Researcher: The target is a DUF4351 domain-containing protein from a Deltaproteobacteria bacterium.

Target sequence: MSLNLKDWQPESEFLRALDARQEAAIEARGYERAFERAFERGFKLGLVQGVQLVVLQMLDQRFGPLPAKVAKRIDRATFAELNIWSARLLDAKTLAEVFQSASRAKSSAK

Starting antibody Fv, numbered sequentially along each chain: VH: QVQLVQSGAEVKKPGASVKVSCKASGYTLNIFSTHWVRQAPGQGLEYMGWISPTGDKTNYAQKFQGRVTMTRDTSISTVYMEVRRLRSDDTAVYYCATLLRRGYVWGQGTLVTVSS VL: DIVMTQSPSSLSASVGDRVTITCRASQNSDDAVHWYQHEPGKAPKLLIYADDDLAGGVTSRFSGSGSGTDFTLTISTLQPEDFATYYCLQHFGNGQTFGGGTKVDIK

Co-folded model of the target and the binder:
Amino acid sequence: MSLNLKDWQPESEFLRALDARQEAAIEARGYERAFERAFERGFKLGLVQGVQLVVLQMLDQRFGPLPAKVAKRIDRATFAELNIWSARLLDAKTLAEVFQSASRAKSSAK
Amino acid sequence: QVQLVQSGAEVKKPGASVKVSCKASGYTLNIFSTHWVRQAPGQGLEYMGWISPTGDKTNYAQKFQGRVTMTRDTSISTVYMEVRRLRSDDTAVYYCATLLRRGYVWGQGTLVTVSS
Amino acid sequence: DIVMTQSPSSLSASVGDRVTITCRASQNSDDAVHWYQHEPGKAPKLLIYADDDLAGGVTSRFSGSGSGTDFTLTISTLQPEDFATYYCLQHFGNGQTFGGGTKVDIK
């Protein structure tokens, strides 16, 4: 998969403005930390989006084309939810089993 | 940016077959199932079926069972859809589509005209 | 099979009008619908993803809603570029089902 970096216009305008200030602000540790936090946020977002894509592919391959609500649920998922669902994908036999949120409510703890 | 590019228009006689190709830029076609949809003149969109990302599973709408075959060549990111025993009512624009994160991207369409 | 009944099948409206298009599923599949715009000679264009999410690059003049078996696409202020045919699409089982389409004619 290739990314088209030319479609990064709104964020690139922000980054260009930040870069234009860079010479004046580079020595300030406060500006360095702000820049590092913005970069880390972008990287984390990319990781979540990458995992979303892989989960969608695995679901499609195993269970066929996905209902709209399932695709939407993955699009809105937290990283924690994606981790849970991806682990379940290893053993799930149906699409519903991947998203089943019920715990084993009556485990033999009695 | 993902693009699906389909093969060019075809004119066929009744009883012949047509094989339409759908090629994706990059790796997207190998990731998700590819769907085929057609539109006959003056009609709405009609779903034909899908082929899995690896090509090992297919599902055809009942109307097309026995007449449609979908195959995939993942080495060139291309899906093929073949309709056999063509009839005049198979005249339509045929579209491929594949899932992205938020819905489907579509090919530009391929006009297949079946005339005697 | 599940049938998506789309209404109206066609309509005429003026620039600036509010247009409402509906789809009704013959059974409740507990799923959302997508909405597409289709112009002759072009590929279908996604407008609304899963009932109410606006697709990337689509103007906020378009909105969607619905639940159960009843789904709605609204164009708040019709523009000249909006004359096209609109379709709903819902997944069910291993297939997909389109509504019959609504042709919107300007003026």
């Amino acid at each position: 998969m290739s990314l088209n970096l030319k479609d990064w216009q709104p964020e690139s305008e922000f980054l260009r403005a930040l870069d234009a200030r860079q010479e004046a602000a580079i020595e300030a540790r406060g500006y360095e930390r702000a820049f590092e936090r913005a970069f880390e946020r972008g990287f984390k977002l990319g990781l979540v989006q990458g995992v979303q894509l892989v989960v969608l592919q695995m679901l499609d391959q195993r269970f066929g084309p996905l209902p709209a609500k399932v695709a939407k649920r993955i699009d809105r998922a937290t990283f924690a939810e994606l981790n849970i669902w991806s682990a379940r994908l290893l053993d799930a036999k149906t699409l519903a089993e991947v998203f089943q949120s019920a715990s084993r409510a009556k485990s033999s703890a009695k | 940016q993902v693009q699906l590019v389909q093969s060019g228009a075809e004119v066929k006689k009744p009883g012949a077959s047509v094989k339409v190709s759908c090629k994706a830029s990059g790796y997207t076609l190998n990731i998700f199932s590819t769907h085929w949809v057609r539109q006959a003149p003056g009609q709405g969109l009609e779903y034909m079926g899908w082929i899995s990302p690896t090509g090992d599973k297919t599902n055809y709408a009942q109307k097309f069972q026995g007449r449609v075959t979908m195959t995939r060549d993942t080495s060139i990111s291309t899906v093929y859809m073949e309709v056999r025993r063509l009839r005049s009512d198979d005249t339509a624009v045929y579209y491929c589509a594949t899932l992205l994160r938020r819905g489907y991207v579509w090919g530009q369409g391929t006009l297949v005209t079946v005339s005697s | 099979d599940i049938v998506m009944t789309q209404s109206p099948s066609s309509l005429s409206a003026s620039v600036g009008d509010r247009v409402t298009i509906t789809c009704r599923a013959s059974q409740n599949s507990d799923d959302a619908v997508h909405w597409y715009q289709h112009e002759p000679g072009k590929a279908p264009k996604l407008l609304i993803y899963a009932d109410d999410d606006l697709a990337g690059g689509v103007t906020s003049r378009f909105s969607g809603s619905g639940s159960g078996t009843d789904f709605t696409l609204t164009i708040s202020t019709l523009q000249p570029e909006d004359f096209a045919t609109y379709y709903c699409l819902q997944h069910f089982g291993n297939g997909q089902t389109f509504g019959g389409g609504t042709k919107v004619d300007i003026k």

Every structure and binding outcome here is computed, not measured.

Rate histidine in place of H:Tyr27, with asparagine in place of L:His34, as positive, negative or null for affinity.

Modeller: Null, the predictions say. Neither side chain at H:27, in CDR-H1, holds the target steadily. L:His34 in CDR-L1 rests on target Ala68, which asparagine only grazes, so that contact seems dispensable. The starting design remains the reference.

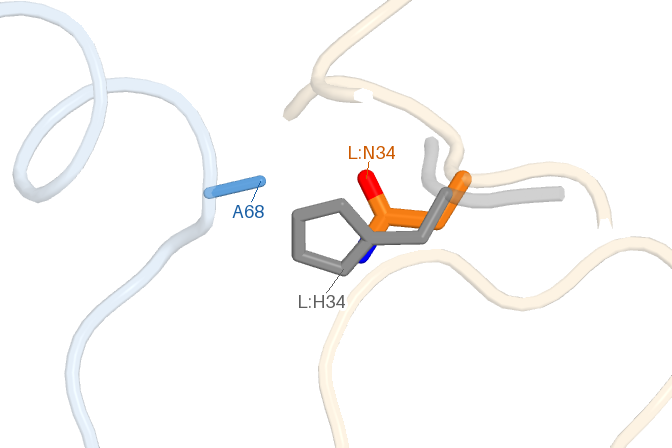
Asparagine in place of L:His34 beside target Ala68, with the old side chain gray, the new one orange and the target blue. The close-ups each come from a single predicted structure, whose polar contacts are dashed; the text counts only contacts that most of the models share.

Researcher: Do alanine in place of H:Ser33 and glutamate in place of L:Asp31 make a better or worse binder?

Modeller: A worse one is predicted, with no reliable pose. In the reference, H:Ser33 in CDR-H1 hydrogen-bonds to target Asp60 through backbone and side chain, and alanine lacks that hydroxyl. L:Asp31 in CDR-L1 sits against target Pro67 and Ala68, hydrogen-bonding to the backbone of Ala68 and Lys69. Either substitution could be responsible.

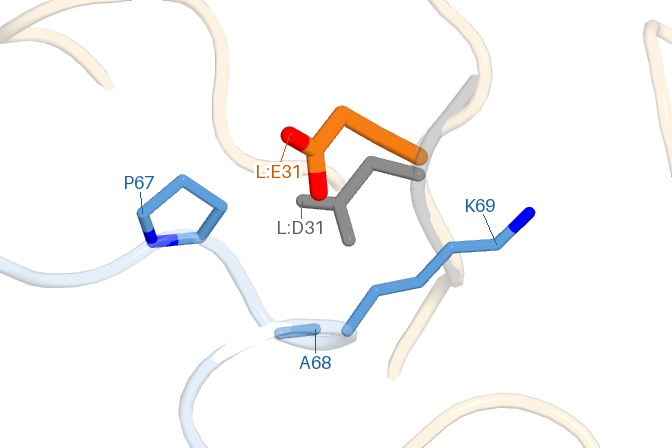
Glutamate in place of L:Asp31, with target Pro67, Ala68 and Lys69.

Researcher: Do leucine in place of H:Ser52 and asparagine in place of L:Asp31 cost us any binding?

Modeller: Yes, predicted binding drops, and the pose is uncertain. H:Ser52 in CDR-H2 only brushes target Gln61. L:Asp31 caps the start of a target helix, where exposed backbone NH groups favor a negative charge. Neutral asparagine may cap it less well, though leucine could also contribute.

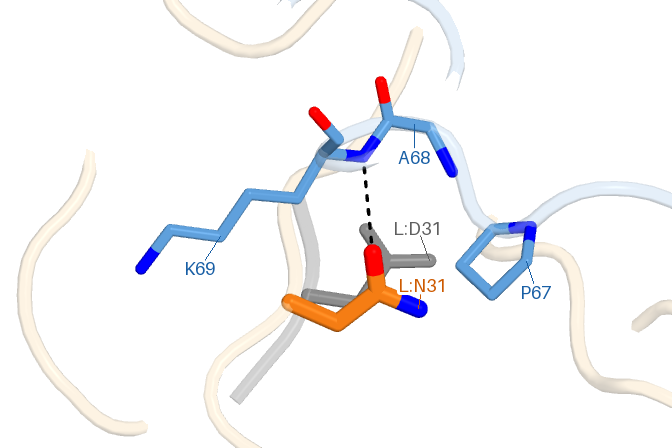
Asparagine in place of L:Asp31, with target Pro67, Ala68 and Lys69.

Researcher: Do asparagine in place of H:Thr54, glycine in place of H:Arg101 and aspartate in place of H:Arg102 weaken or strengthen the grip?

Modeller: Neither; the modelled grip is essentially unchanged. Asparagine in CDR-H2 preserves threonine's hydrogen bond to target Gln61 and adds packing. CDR-H3 gives up both salt bridges to target Asp75, plus contacts with Gln49 and Gln52. Those may contribute little, or gains elsewhere may compensate.

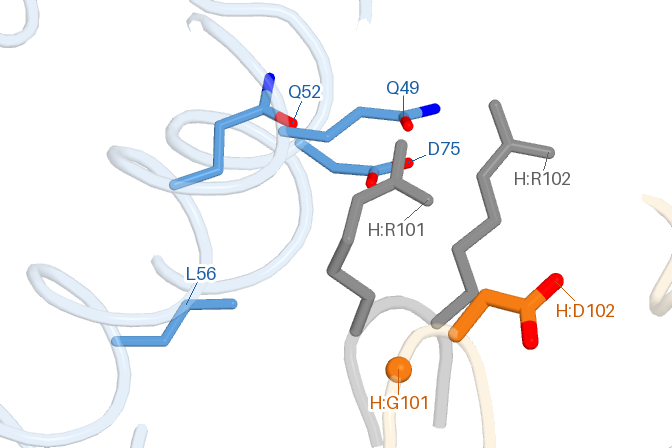
Glycine in place of H:Arg101 and aspartate in place of H:Arg102, with target Gln49, Gln52, Leu56 and Asp75.

Researcher: Would I regret ordering serine in place of H:Arg102 with lysine in place of L:Asp31?

Modeller: Probably; predicted binding gets worse, and no dependable pose emerges. Losing H:Arg102's salt bridge was tolerated in the previous design, so suspicion falls on lysine, which would bring positive charge to the helix start, beside target Lys69.

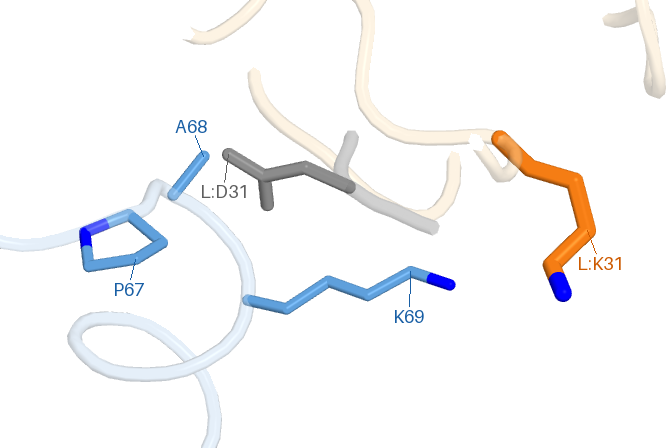
Lysine in place of L:Asp31, laid onto the reference pose, with target Pro67, Ala68 and Lys69.

Researcher: With lysine in place of H:Phe32, tyrosine in place of L:Ala32 and glutamate in place of L:Asp52, does the design bind more tightly than the reference?

Modeller: No; computed binding is weaker, without a trustworthy pose. H:Phe32 in CDR-H1 lies across target Leu53, Leu56, Gln57 and Asp60, a partly hydrophobic helix face that probably suits lysine poorly. However, L:Ala32's packing on target Lys69 and L:Asp52's salt bridge from CDR-L2 to Lys72 are also at stake.

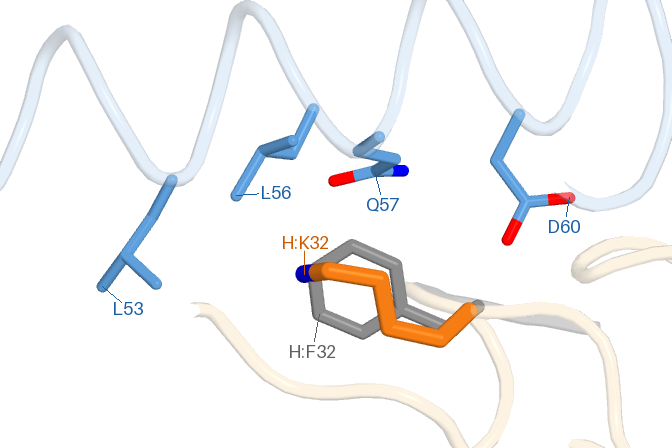
Lysine in place of H:Phe32, with target Leu53, Leu56, Gln57 and Asp60.

Researcher: Rate asparagine in place of H:Tyr27 with histidine in place of L:Tyr49.

Modeller: Null for predicted affinity. H:27 still has no lasting target contact. At framework position L:49, histidine lies against target Lys72 as tyrosine does, so a smaller ring appears sufficient.

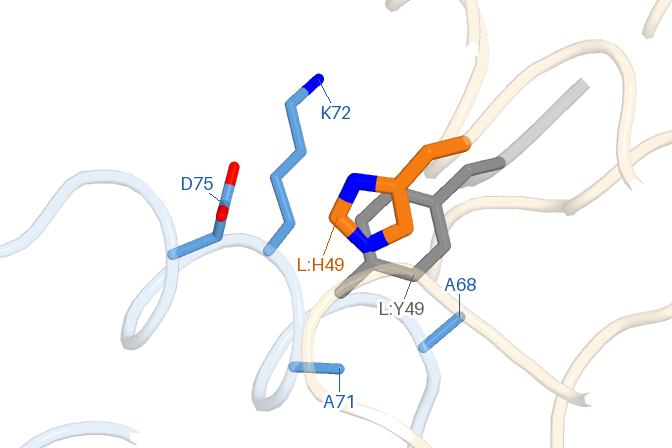
Histidine in place of L:Tyr49, with target Ala68, Ala71, Lys72 and Asp75.

Researcher: Is the binder better or worse with glutamate in place of L:Asp30 and tyrosine in place of L:Asp31?

Modeller: Worse, by prediction, and it cannot be placed confidently. Glutamate retains the charge that L:Asp30 pairs with target Lys69, whereas bulky tyrosine removes the capping carboxylate next door. I suspect tyrosine, though neither is isolated.

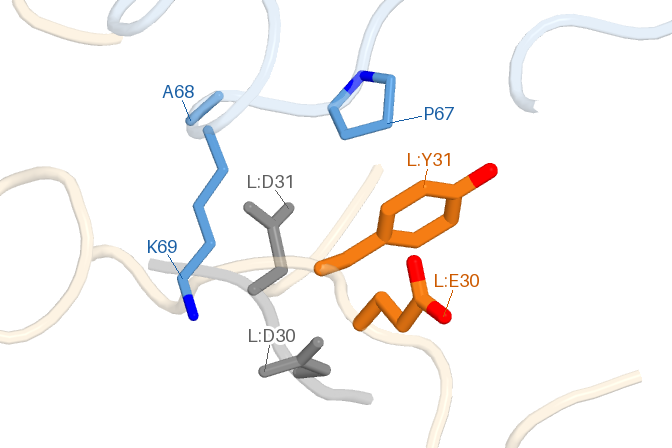
Glutamate in place of L:Asp30 and tyrosine in place of L:Asp31, with target Pro67, Ala68 and Lys69.

Researcher: Do histidine in place of H:Tyr27 and alanine in place of H:Arg101 cost anything?

Modeller: No cost; modelled binding holds. H:27 stays out of steady contact. Alanine abandons arginine's contacts with target Gln49, Gln52 and Asp75 and just skims Leu56, again suggesting that H:Arg101 is expendable.

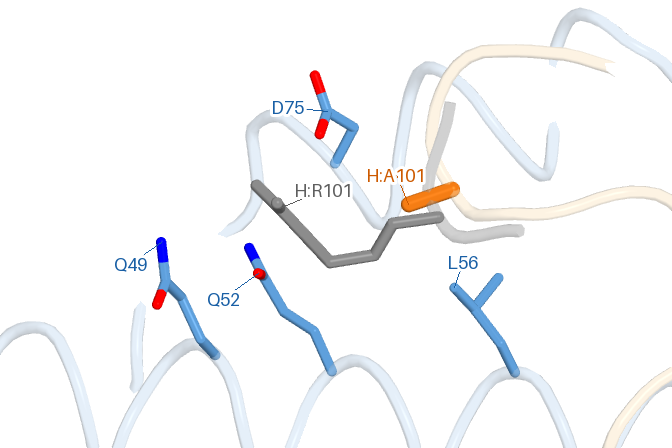
Alanine in place of H:Arg101, with target Gln49, Gln52, Leu56 and Asp75.

Researcher: Do methionine in place of L:Asp31 and tyrosine in place of L:Ala32 loosen or tighten the grip?

Modeller: They are predicted to loosen it, leaving the pose unresolved. Methionine cannot reproduce aspartate's hydrogen bonds, and tyrosine may crowd target Lys69 where alanine fits. The starting design is still the reference.

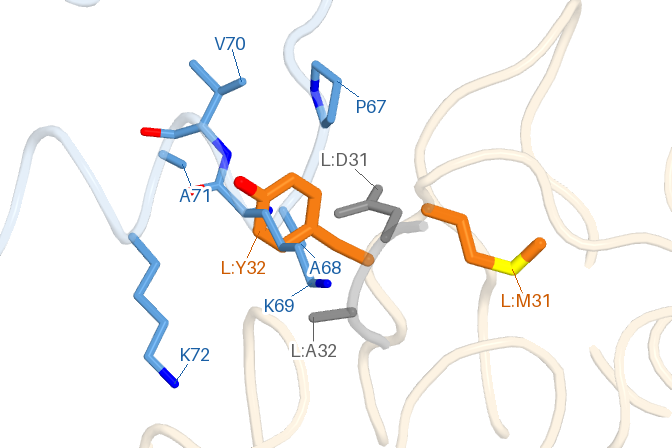
Methionine in place of L:Asp31 and tyrosine in place of L:Ala32, laid onto the reference pose, with target Pro67 through Lys72.

Researcher: Would I regret ordering lysine in place of H:Thr54 with histidine in place of H:Tyr104?

Modeller: No, predicted binding improves greatly. Where threonine hydrogen-bonds to target Gln61, lysine packs against it and bonds through its own backbone. In CDR-H3, histidine loses tyrosine's faint touch on target Leu66, H:Arg102 gains hydrogen bonds to Gln49 and Gln52, and H:Arg101 releases Asp75. These shifts don't clearly explain so large a gain or single out either substitution. Both enter the new reference.

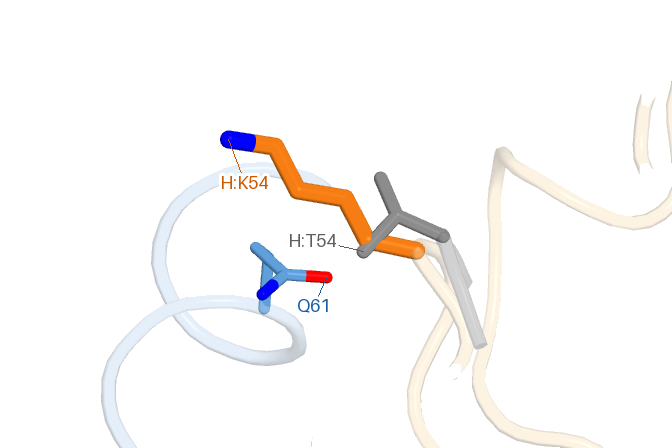
Lysine in place of H:Thr54, with target Gln61.

Researcher: Do asparagine in place of H:Ile31 and asparagine in place of H:Ser52 give tighter binding than this reference?

Modeller: Yes, tighter binding is predicted. H:Asn31 in CDR-H1 packs on target Gln57 as isoleucine does. H:Asn52 turns serine's glancing contact into a hydrogen bond with the backbone of target Gln61, and H:Arg101 regains Asp75. Amides plausibly suit this polar stretch of helix. Both carry forward into the reference.

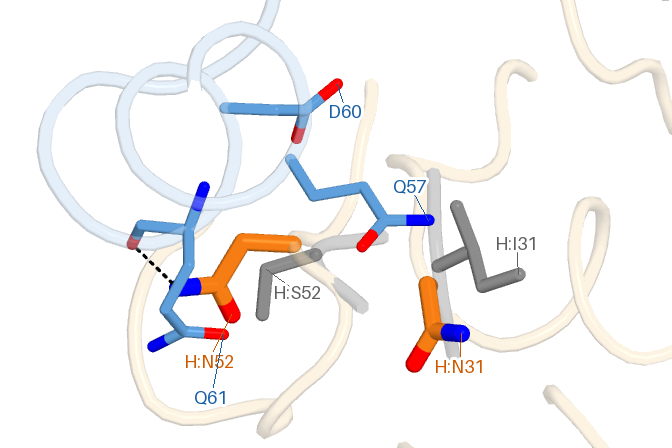
Asparagine in place of both H:Ile31 and H:Ser52, with target Gln57, Asp60 and Gln61.

Researcher: Rate aspartate in place of H:Ser33 with asparagine in place of H:Asp56.

Modeller: Strongly negative for predicted affinity. H:Asp33 keeps the backbone bond to target Asp60 but swaps serine's hydroxyl bond for a nearby like charge, and H:Asn52 and H:Lys54 lose their bonds to Gln61. H:56 in CDR-H2 loses only a marginal contact with Gln61, so repulsion is the likelier cause.

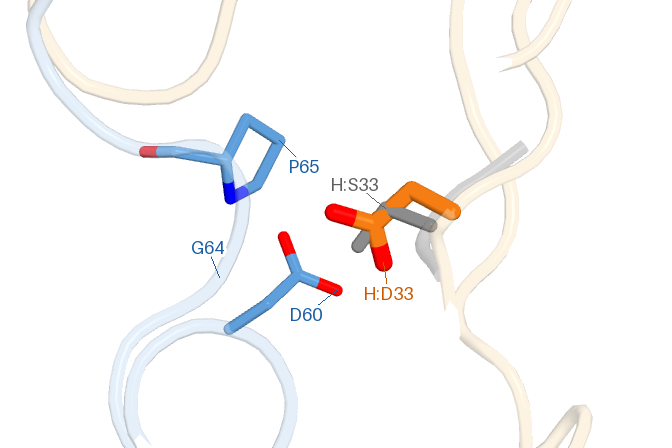
Aspartate in place of H:Ser33, with target Asp60, Gly64 and Pro65.

Researcher: Do leucine in place of H:Phe32 and tyrosine in place of H:His35 make a better or worse binder?

Modeller: A much worse one, as modelled. Leucine still meets target Gln57 and Asp60 but no longer reaches Leu53 and Leu56. Tyrosine in CDR-H1 retains histidine's packing on target Pro65. The lost hydrophobic contact is the visible explanation, though tyrosine's bulk may matter too.

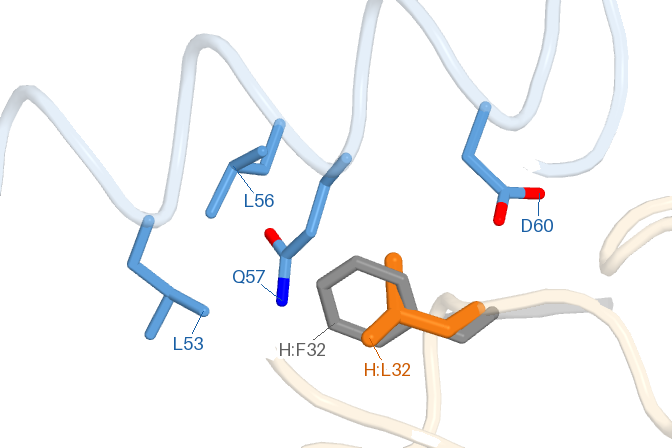
Leucine in place of H:Phe32, with target Leu53, Leu56, Gln57 and Asp60.

Researcher: Do glutamine in place of H:Arg102 and valine in place of L:Asp31 cost us binding?

Modeller: Yes, the predicted loss is large. H:Arg102 hardly reaches target Asp75 in this reference, and glutamine makes no stable contact. Valine loses the packing on target Pro67 and Ala68 and both backbone hydrogen bonds, merely grazing Lys69. That again points toward the helix cap.

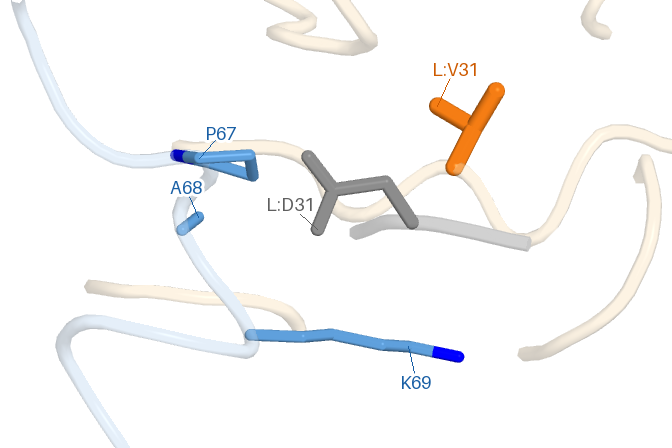
Valine in place of L:Asp31, with target Pro67, Ala68 and Lys69.

Researcher: Do serine in place of H:Gly55, tyrosine in place of L:Phe92 and asparagine in place of L:Gly93 weaken or strengthen the grip?

Modeller: They strengthen the predicted grip, and all three are kept. Unlike glycine, serine in CDR-H2 packs on target Gln61 and hydrogen-bonds to its backbone. H:Asn52 shifts its bond to target Asp60, and H:Asn31 gains one to Gln61 while H:Lys54 loses one. Neither CDR-L3 position makes steady target contact before or after, so serine is a plausible but unproven source of the gain.

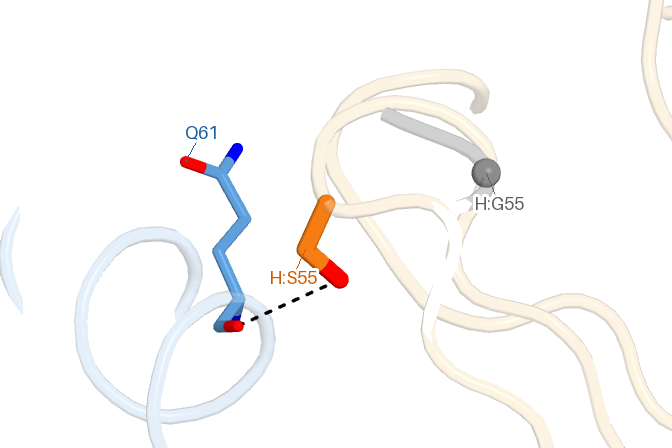
Serine in place of H:Gly55 beside target Gln61, with the previous binder laid onto the new pose.

Researcher: Which design is best overall, and what does this target want?

Modeller: That last one, predicted to bind far better than the start, with moderate confidence in its interface: VH: QVQLVQSGAEVKKPGASVKVSCKASGYTLNNFSTHWVRQAPGQGLEYMGWINPKSDKTNYAQKFQGRVTMTRDTSISTVYMEVRRLRSDDTAVYYCATLLRRGHVWGQGTLVTVSS VL: DIVMTQSPSSLSASVGDRVTITCRASQNSDDAVHWYQHEPGKAPKLLIYADDDLAGGVTSRFSGSGSGTDFTLTISTLQPEDFATYYCLQHYNNGQTFGGGTKVDIK

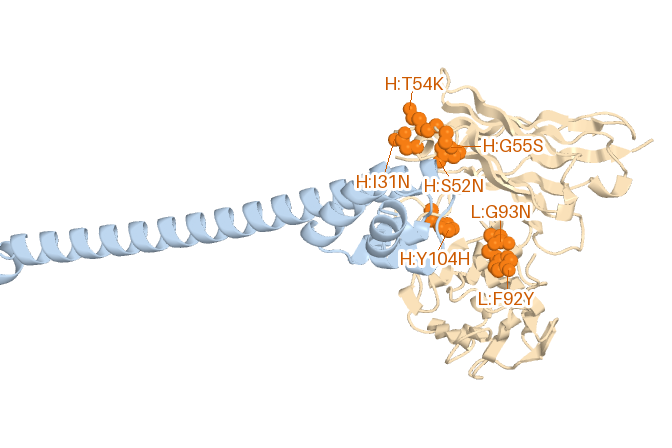
The final complex, with the target pale blue, the binder pale orange and side chains that differ from the start as orange spheres.

The predictions favor a large aromatic at H:32 to reach target Leu53 and Leu56, and a small hydroxyl at H:33 for Asp60. Around target Gln57, Asp60 and Gln61 they favor polar partners: asparagine at H:31 and H:52, lysine at H:54 and serine at H:55. These arrived in combinations, as did H:His104, L:Tyr92 and L:Asn93, so individual credit is uncertain.

They also favor aspartate at L:31, capping the target helix at Ala68 and Lys69. Every design replacing it fares worse, even with glutamate or asparagine, though always alongside another substitution. The best design retains rings at H:35, H:50 and L:91 around target Pro65, and aspartates at L:30 and L:52 facing Lys69 and Lys72. H:27, L:34, L:49 and the CDR-H3 arginines appear more forgiving, at least in the starting design.

The predictions argue against negative charge at H:33, a smaller or charged side chain at H:32, replacing L:Asp31 and, more tentatively, bulk at L:32.